# Mutating a minibinder against a Campylobacterales beta-lactamase

The target is a beta-lactamase from Campylobacterales, possibly a single domain of it.

Target sequence: MLSEAIAFYNQNEFAKALPIFQKLANEKNSEAQFYLGMMYENGEGVFCNIETAKSWYRKASRGRNPDADFRLQSIDQKTNCRC

Starting minibinder: SEYYSPWLRRIARKIRSAKSPEERREAERELREYMRFIAGLDPELARRELERAGLSGYLKLLQ

Structure prediction before any mutation:
């Protein structure tokens, strides 16, 4: 359930959030795709990977997630991974 | 339906947990960048998102 994964994420319980977000993101849930993007951008429960983060953000952008568009634009302007 | 930005939520947490003026200024810089982007899309959405994040004290950024 998306709300459960968001609660785990907000409590920094990334290991519990990750499998739920992955399932929902594979089912094309754009908000779950955005959360995976954040997790890979910031190394939360996964090793940081900016290219994987951008891949998830692009998928979330297809679902009209405005935060995804913001992150993609910001990453392109900075050119470097924060990890 | 209503939208509540996960990225704005992260920024709000940084502002609330800032341990120094430098950390607070950095979080506020992130807020300004985000609000500039969202207000450019939909100023009323930007206002509602600030209020939901508990950041009503920053509404003047939309002016």
């Amino acid at each position: 359930m998306l709300s459960e994964a968001i609660a785990f994420y907000n409590q920094n319980e990334f290991a519990k959030a990750l499998p739920i977000f992955q399932k929902l993101a594979n089912e094309k849930n754009s908000e779950a795709q955005f959360y995976l993007g954040m997790m890979y951008e910031n190394g939360e429960g996964v090793f940081c990977n900016i290219e994987t983060a951008k891949s998830w953000y692009r998928k979330a952008s297809r679902g009209r997630n405005p935060d995804a568009d913001f992150r993609l634009q910001s990453i392109d302007q900075k050119t470097n991974c924060r990890c | 339906s209503e939208y509540y930005s996960p990225w704005l939520r992260r920024i709000a947490r940084k502002i609330r947990s800032a341990k120094s003026p430098e950390e607070r200024r950095e979080a506020e810089r992130e807020l300004r960048e985000y609000m500039r982007f969202i207000a450019g899309l939909d100023p009323e959405l930007a206002r509602r998102e600030l209020e939901r994040a508990g950041l009503s004290g920053y509404l003047k950024l939309l002016q």

All structures and binding effects described here are computed estimates that only experiments could confirm.

## Trial 1: Pro6 to Phe, Arg10 to Ile

In the binder's first helix, Pro6 rests against target Phe34 and Tyr35, and Arg10 forms a salt bridge with target Glu44. They become Phe and Ile. The variant ranks far lower than the starting design, which remains the reference. No reliable binding pose emerges. Phe may crowd the proline's site, and Ile cannot pair with a carboxylate, but the two effects cannot be separated.

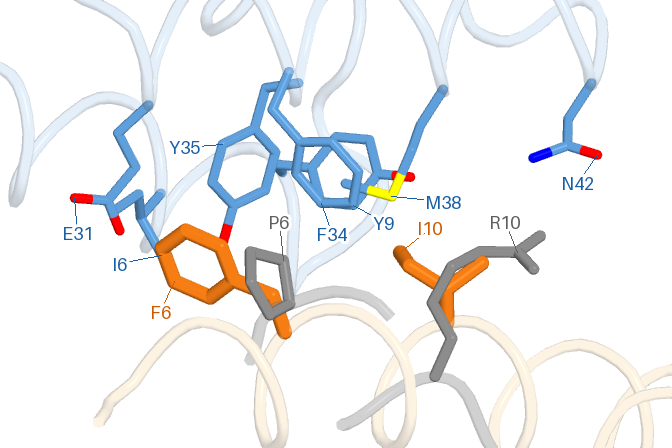
Pro6 to Phe and Arg10 to Ile near target Phe34, Tyr35, Met38 and Asn42, with old side chains gray, new ones orange and target residues blue. Here and below, any dashes link polar atoms that lie close in one sampled model; some don't hold up in repeat predictions, and the text doesn't count them.

## Trial 2: Ser5 to Pro, Arg10 to Val, Glu33 to Phe, Tyr34 to His

Binder Ser5 and Tyr34 hydrogen-bond to target Asp67. Tyr34 also leans on target Phe70, which binder Glu33 only grazes, while Arg10 pairs with target Glu44. With all four replaced, predicted affinity decreases sharply and the reference stands. The complex cannot be modelled with confidence, perhaps because several polar anchors are removed together.

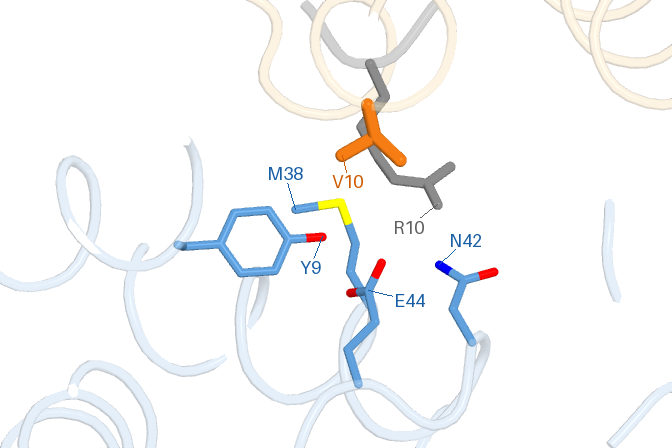
Arg10 to Val, with target Tyr9, Met38, Asn42 and Glu44.

## Trial 3: Glu33 to Phe

Glu33, in the binder's second helix at the edge of target Phe70, now changes alone. The result is a poorer predicted binder and is set aside. The new ring does lie against Phe70, and binder Arg10 gains a hydrogen bond to target Asn42, so the contacts do not explain the decline. A polar side chain may simply suit this spot better.

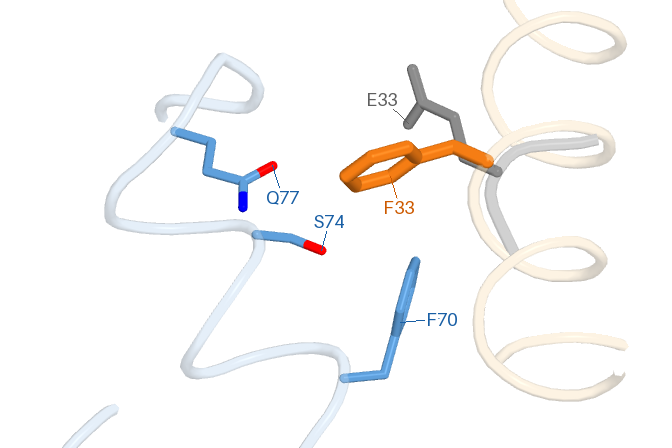
Glu33 to Phe, with target Phe70, Ser74 and Gln77.

## Trial 4: Tyr4 to His, Ile38 to Phe

Binder Tyr4, in the opening loop, has no lasting contact with the target, and Ile38, in the second helix, just brushes target Pro66. Predicted affinity increases with the two mutations, and the variant becomes the reference.

Phe38 settles against Pro66, while His4 stays uninvolved. Elsewhere, binder Tyr3 meets target Asp67, and binder Arg10 and Glu33 hydrogen-bond to target Asn42 and Ser74, respectively. Aromatic rings stack well on proline, making Phe38 a plausible contributor, though neither mutation is tested alone.

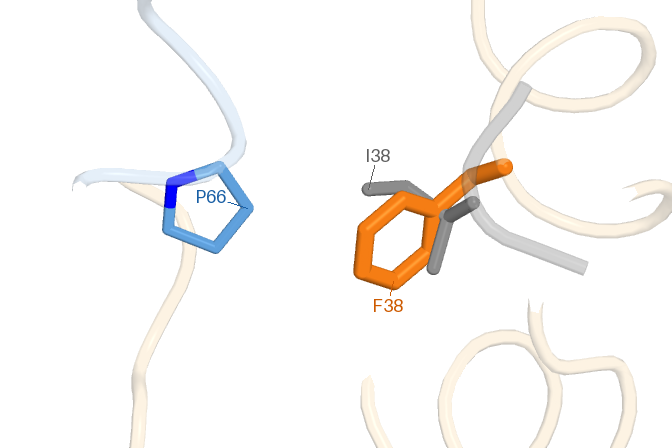
Ile38 to Phe beside target Pro66.

## Trial 5: Phe37 to Tyr

Binder Phe37, in the second helix, lies across target Asp69, Phe70 and Gln73. The Tyr variant ranks higher and takes over as the reference. Its ring keeps Phe70 and Gln73 but leaves Asp69. The hydroxyl might suit these partly polar surroundings, yet no new hydrogen bond appears to account for the gain.

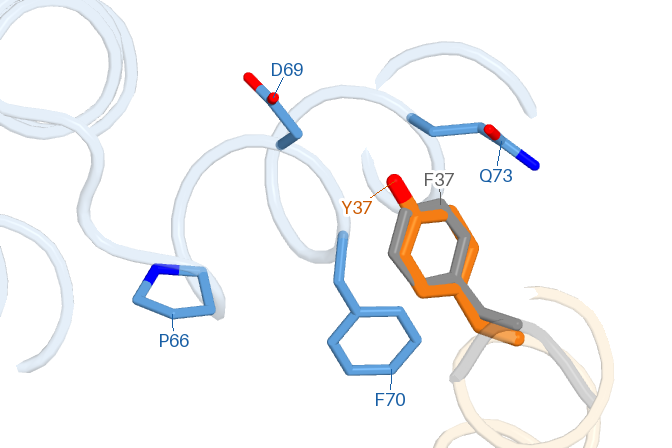
Phe37 to Tyr, with target Pro66, Asp69, Phe70 and Gln73.

## Trial 6: Arg9 to Gln

Arg9, in the binder's first helix, makes glancing contact with target Ile6 and Asn10. With Gln here, predicted affinity is essentially unchanged, and the mutation is not adopted. Gln9 has no persistent target partner, which suggests that the arginine's contacts contribute little.

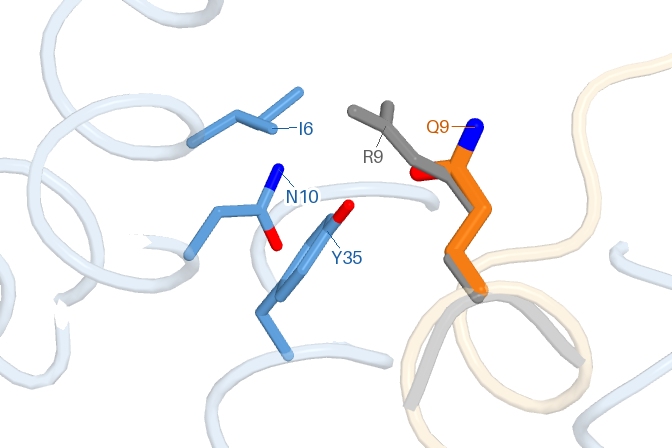
Arg9 to Gln, with target Ile6, Asn10 and Tyr35.

## Trial 7: Tyr3 to Glu, Arg13 to Tyr, Tyr37 to Leu, Phe38 to Tyr

Binder Tyr3 covers target Pro66 and hydrogen-bonds to Asp67, while binder Arg13 hydrogen-bonds to target Asn10. Binder Tyr37 touches target Phe70 and Gln73, and Phe38 touches Pro66 and Phe70. The fourfold mutant is a much poorer predicted binder and is discarded. It has no dependable pose. Losing two aromatic rings and bringing a carboxylate near Asp67 could both matter.

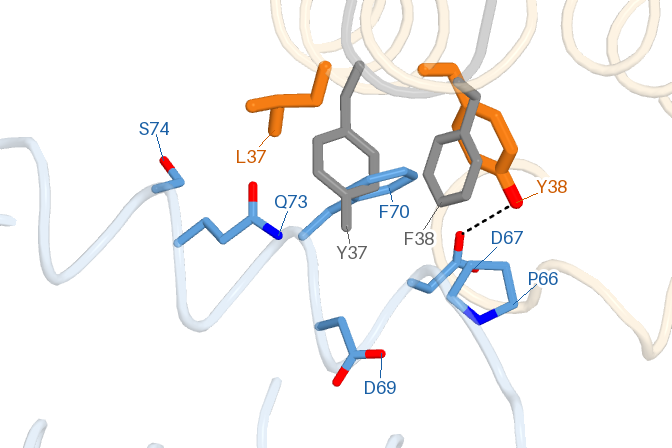
Phe38 to Tyr and Tyr37 to Leu, with target Pro66, Asp67, Phe70 and Gln73.

## Trial 8: Pro6 to Tyr, Arg9 to Tyr

Binder Pro6 nestles against target Phe34, Tyr35 and Met38, whereas Arg9 only skims target Ile6 and Asn10. With Tyr at both positions, the design ranks far below the reference and is dropped. Its placement on the target is uncertain. As in trial 1, a large ring may not fit the proline's site, although Tyr at binder position 9 could share the blame.

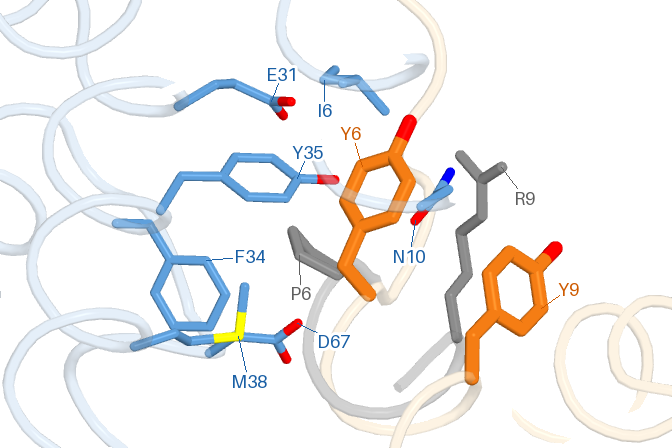
Pro6 to Tyr and Arg9 to Tyr, with target Ile6, Asn10, Phe34, Tyr35 and Met38.

## Trial 9: Gly40 to Ala, Glu49 to Asn

Neither Gly40, in the binder's second helix, nor Glu49, in its third, regularly touches the target. Mutating both gives a better predicted binder, which becomes the reference.

The new residues also stay clear of the target. Binder Trp7 even loses a backbone hydrogen bond to target Asp67, and binder Phe38 leaves target Pro66, so contacts do not explain the gain. Ala favors helices more than Gly does and might steady the fold.

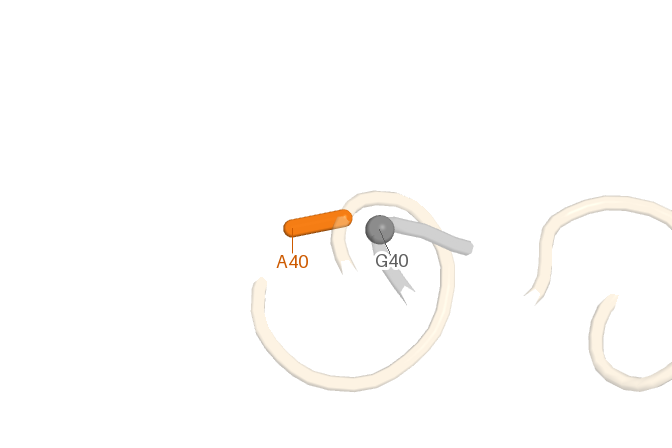
Gly40 to Ala, with no target residue near enough to be drawn.

## Trial 10: Trp7 to Tyr, Tyr37 to Arg

Trp7, in the binder's first helix, sits among target Phe34, Met38, Glu41, Phe70 and Arg71. Binder Tyr37 lies against target Phe70 and Gln73. Predicted affinity decreases steeply with the two mutations, and neither is kept.

The smaller Tyr7 no longer reaches Glu41 or Phe70. Arg37 keeps Phe70 and hydrogen-bonds to target Ser74, but gives up Gln73, and binder Glu33 slips off Phe70. Thinner coverage of Phe70 is a likely cost that new hydrogen bonds do not appear to repay.

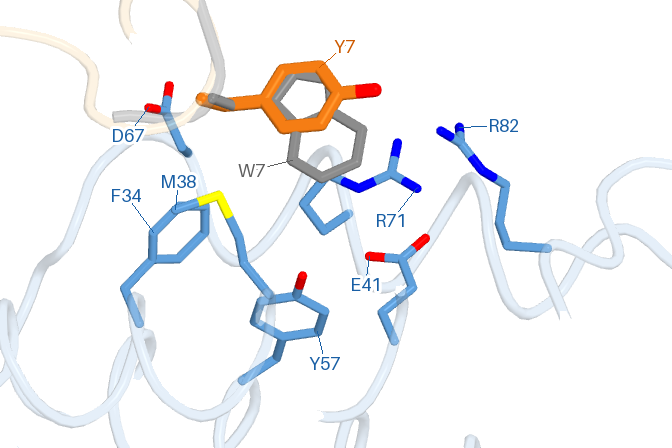
Trp7 to Tyr, with target Phe34, Met38, Glu41, Asp67 and Arg71.

## Trial 11: Tyr3 to Val, Pro6 to Ser, Arg10 to Asp, Arg13 to Leu

Binder Tyr3 engages target Pro66 and Asp67, and binder Pro6 meets target Phe34, Tyr35 and Met38. Binder Arg10 bonds to target Asn42 and Glu44, and Arg13 to target Asn10. The variant ranks far lower, leaving the reference in place. No trustworthy pose is found. Asp would probably repel Glu44, and the other mutations give up nonpolar surface or hydrogen-bond donors.

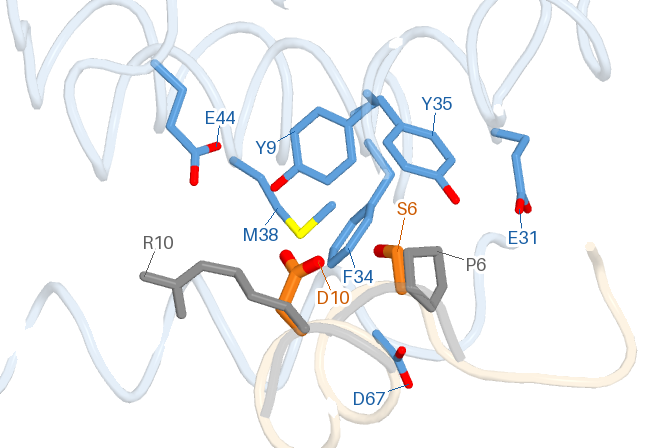
Pro6 to Ser and Arg10 to Asp, laid onto the reference pose, with target Phe34, Tyr35, Met38 and Glu44.

## Trial 12: Tyr37 to Phe

Binder Tyr37, resting on target Phe70 and Gln73, returns to its original Phe. Predicted affinity decreases, so the reference retains Tyr.

The ring now meets target Pro66 and Phe70 and leaves Gln73. Binder Trp7 and Tyr34 regain hydrogen bonds to target Asp67, but binder Glu33 loses its bond to target Ser74, Phe38 leaves Phe70, and Trp7 leaves target Glu41. In this background, the hydroxyl may help position the second helix.

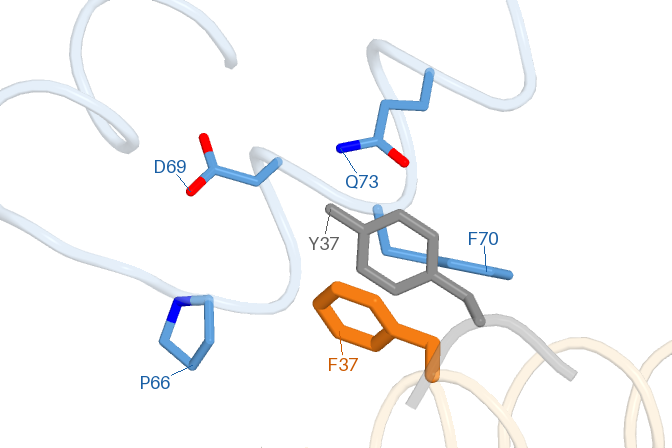
Tyr37 to Phe, with target Pro66, Asp69, Phe70 and Gln73.

## Trial 13: Arg13 to His, Phe38 to Trp

Binder Arg13 lies along target Asn10 and hydrogen-bonds to it, while binder Phe38 contacts target Asp67 and Phe70. The double mutant is a poorer predicted binder and is not carried forward. His13, probably too short, loses Asn10. Trp38 touches target Pro66 and hydrogen-bonds to Asp67 but leaves Phe70. Either loss could be responsible.

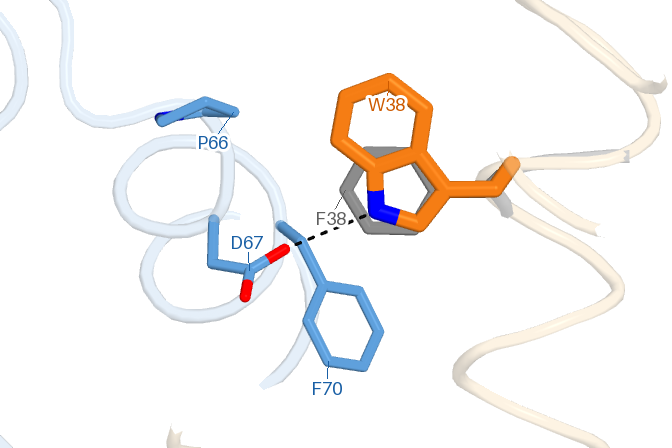
Phe38 to Trp, with target Pro66, Asp67 and Phe70.

## Trial 14: Arg10 to Asn, Arg13 to Tyr, Glu30 to Arg, Glu33 to Arg

Binder Arg10 holds target Asn42 and Glu44, and Arg13 holds target Asn10. Binder Glu33 touches target Phe70 and hydrogen-bonds to Ser74, while Glu30 has no regular partner. This design ranks far lower and is set aside. The prediction does not settle on a credible pose. Besides removing polar anchors, the mutations may bring unwelcome positive charge toward target Arg71, Lys78 and Arg82.

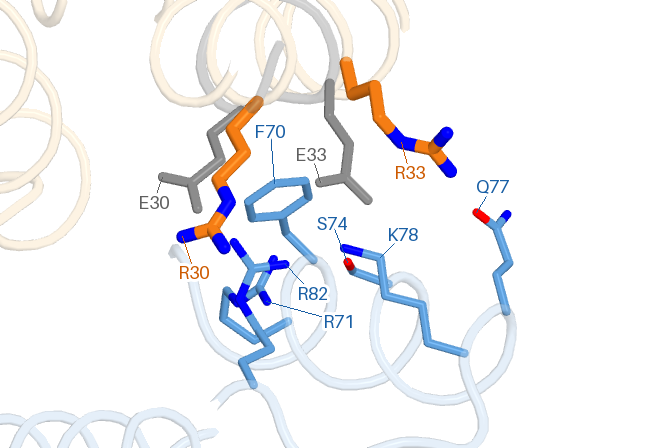
Glu33 to Arg and Glu30 to Arg, laid onto the reference pose, with target Phe70, Arg71, Ser74, Lys78 and Arg82.

## Trial 15: Leu8 to Ala, Arg9 to Gln, Tyr37 to Phe, Lys60 to Phe

Binder Leu8 and Arg9, in the first helix, and Lys60, in a loop, make no sustained target contact. Tyr37 rests on target Phe70 and Gln73. Predicted affinity increases, and all four mutations enter the reference.

Phe37 spans target Asp69, Phe70 and Gln73, Ala8 grazes target Asp67, and Gln9 and Phe60 remain uninvolved. Binder Trp7 recovers its backbone bond to Asp67 and Phe38 returns to target Pro66, while contacts of binder Tyr3 with Asp67 and Trp7 with target Glu41 lapse. Phe37 alone ranked lower in trial 12, so the accompanying mutations apparently offset its cost or change how it sits.

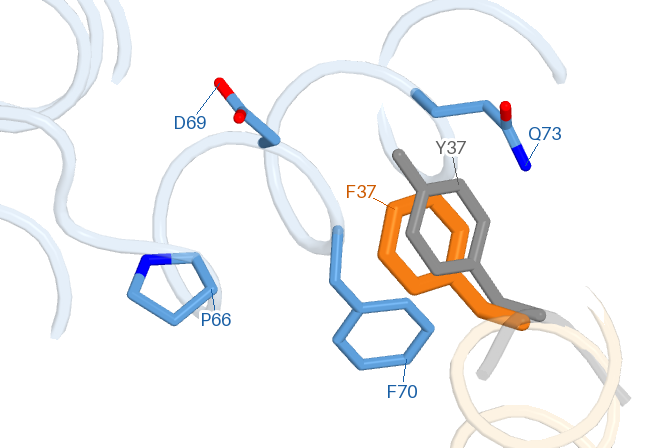
Tyr37 to Phe, with target Pro66, Asp69, Phe70 and Gln73.

## Trial 16: Trp7 to Asp, Arg10 to Asn

Binder Trp7 touches target Phe34, Met38, Phe70 and Arg71, and its backbone bonds to Asp67. Binder Arg10 engages target Asn42 and Glu44. Replacing both yields a much poorer predicted binder, and the reference holds.

The pose shifts. Asp7 forms a salt bridge with Arg71 but abandons Phe34 and Met38 and sits near the like-charged Asp67. The new Asn at binder position 10 finds no stable partner, and binder Tyr3 and Arg13 lose target Pro66 and Asn10, respectively. The new ion pair seems a poor substitute for the indole and the arginine.

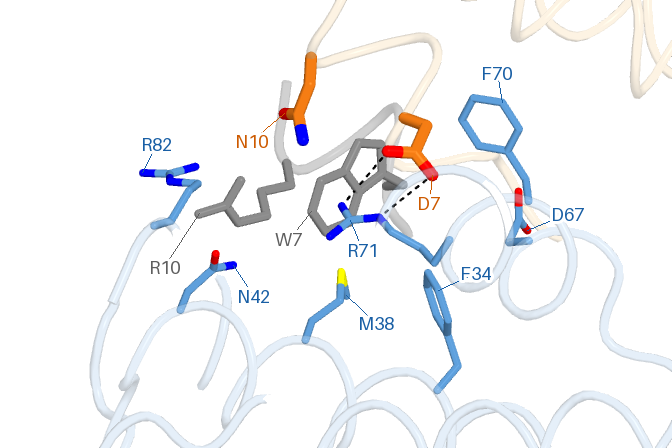
Trp7 to Asp and Arg10 to Asn, with target Phe34, Met38, Asn42, Asp67, Phe70 and Arg71.

## What the target wants from a binder

The best design is that of trial 15, which ranks far higher than the start and has a confidently predicted interface. It carries His4, Ala8, Gln9, Phe38, Ala40, Asn49 and Phe60.

Final sequence: SEYHSPWAQRIARKIRSAKSPEERREAERELREYMRFFAALDPELARRNLERAGLSGYLFLLQ

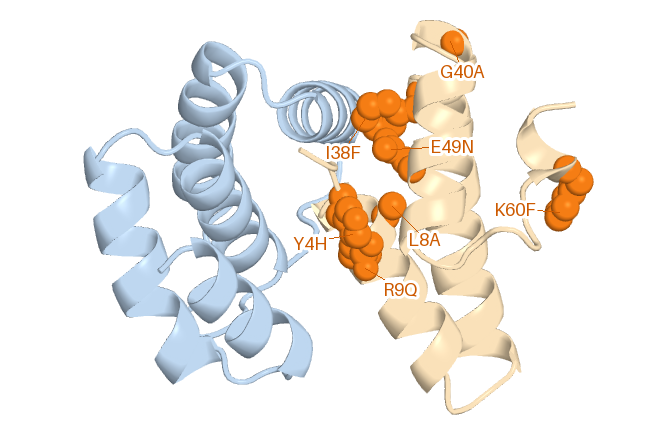
The final complex, with the target pale blue, the binder pale orange and side chains that differ from the start as orange spheres.

The predictions favor a compact Pro6 and a broad Trp7 on the binder's first helix, covering the target patch of Phe34, Tyr35, Met38 and Phe70. On the second helix, they favor aromatic rings at positions 34, 37 and 38, around target Pro66, Phe70 and Gln73. Binder Tyr3 adds another ring against Pro66. At position 37, Tyr ranks higher in direct comparisons, although the best design has Phe.

Polar partners border this core. Binder Arg10 reaches target Asn42 and Glu44, Arg13 reaches target Asn10, Ser5 bonds to target Asp67, and Glu33 bonds to target Ser74.

The predictions disfavor Phe at binder position 33. They also argue against replacing Pro6, Trp7, Arg10 or Arg13, placing acids near target Asp67 or Glu44, and adding arginines near target Lys78 and Arg82, although that evidence comes only from combined mutations.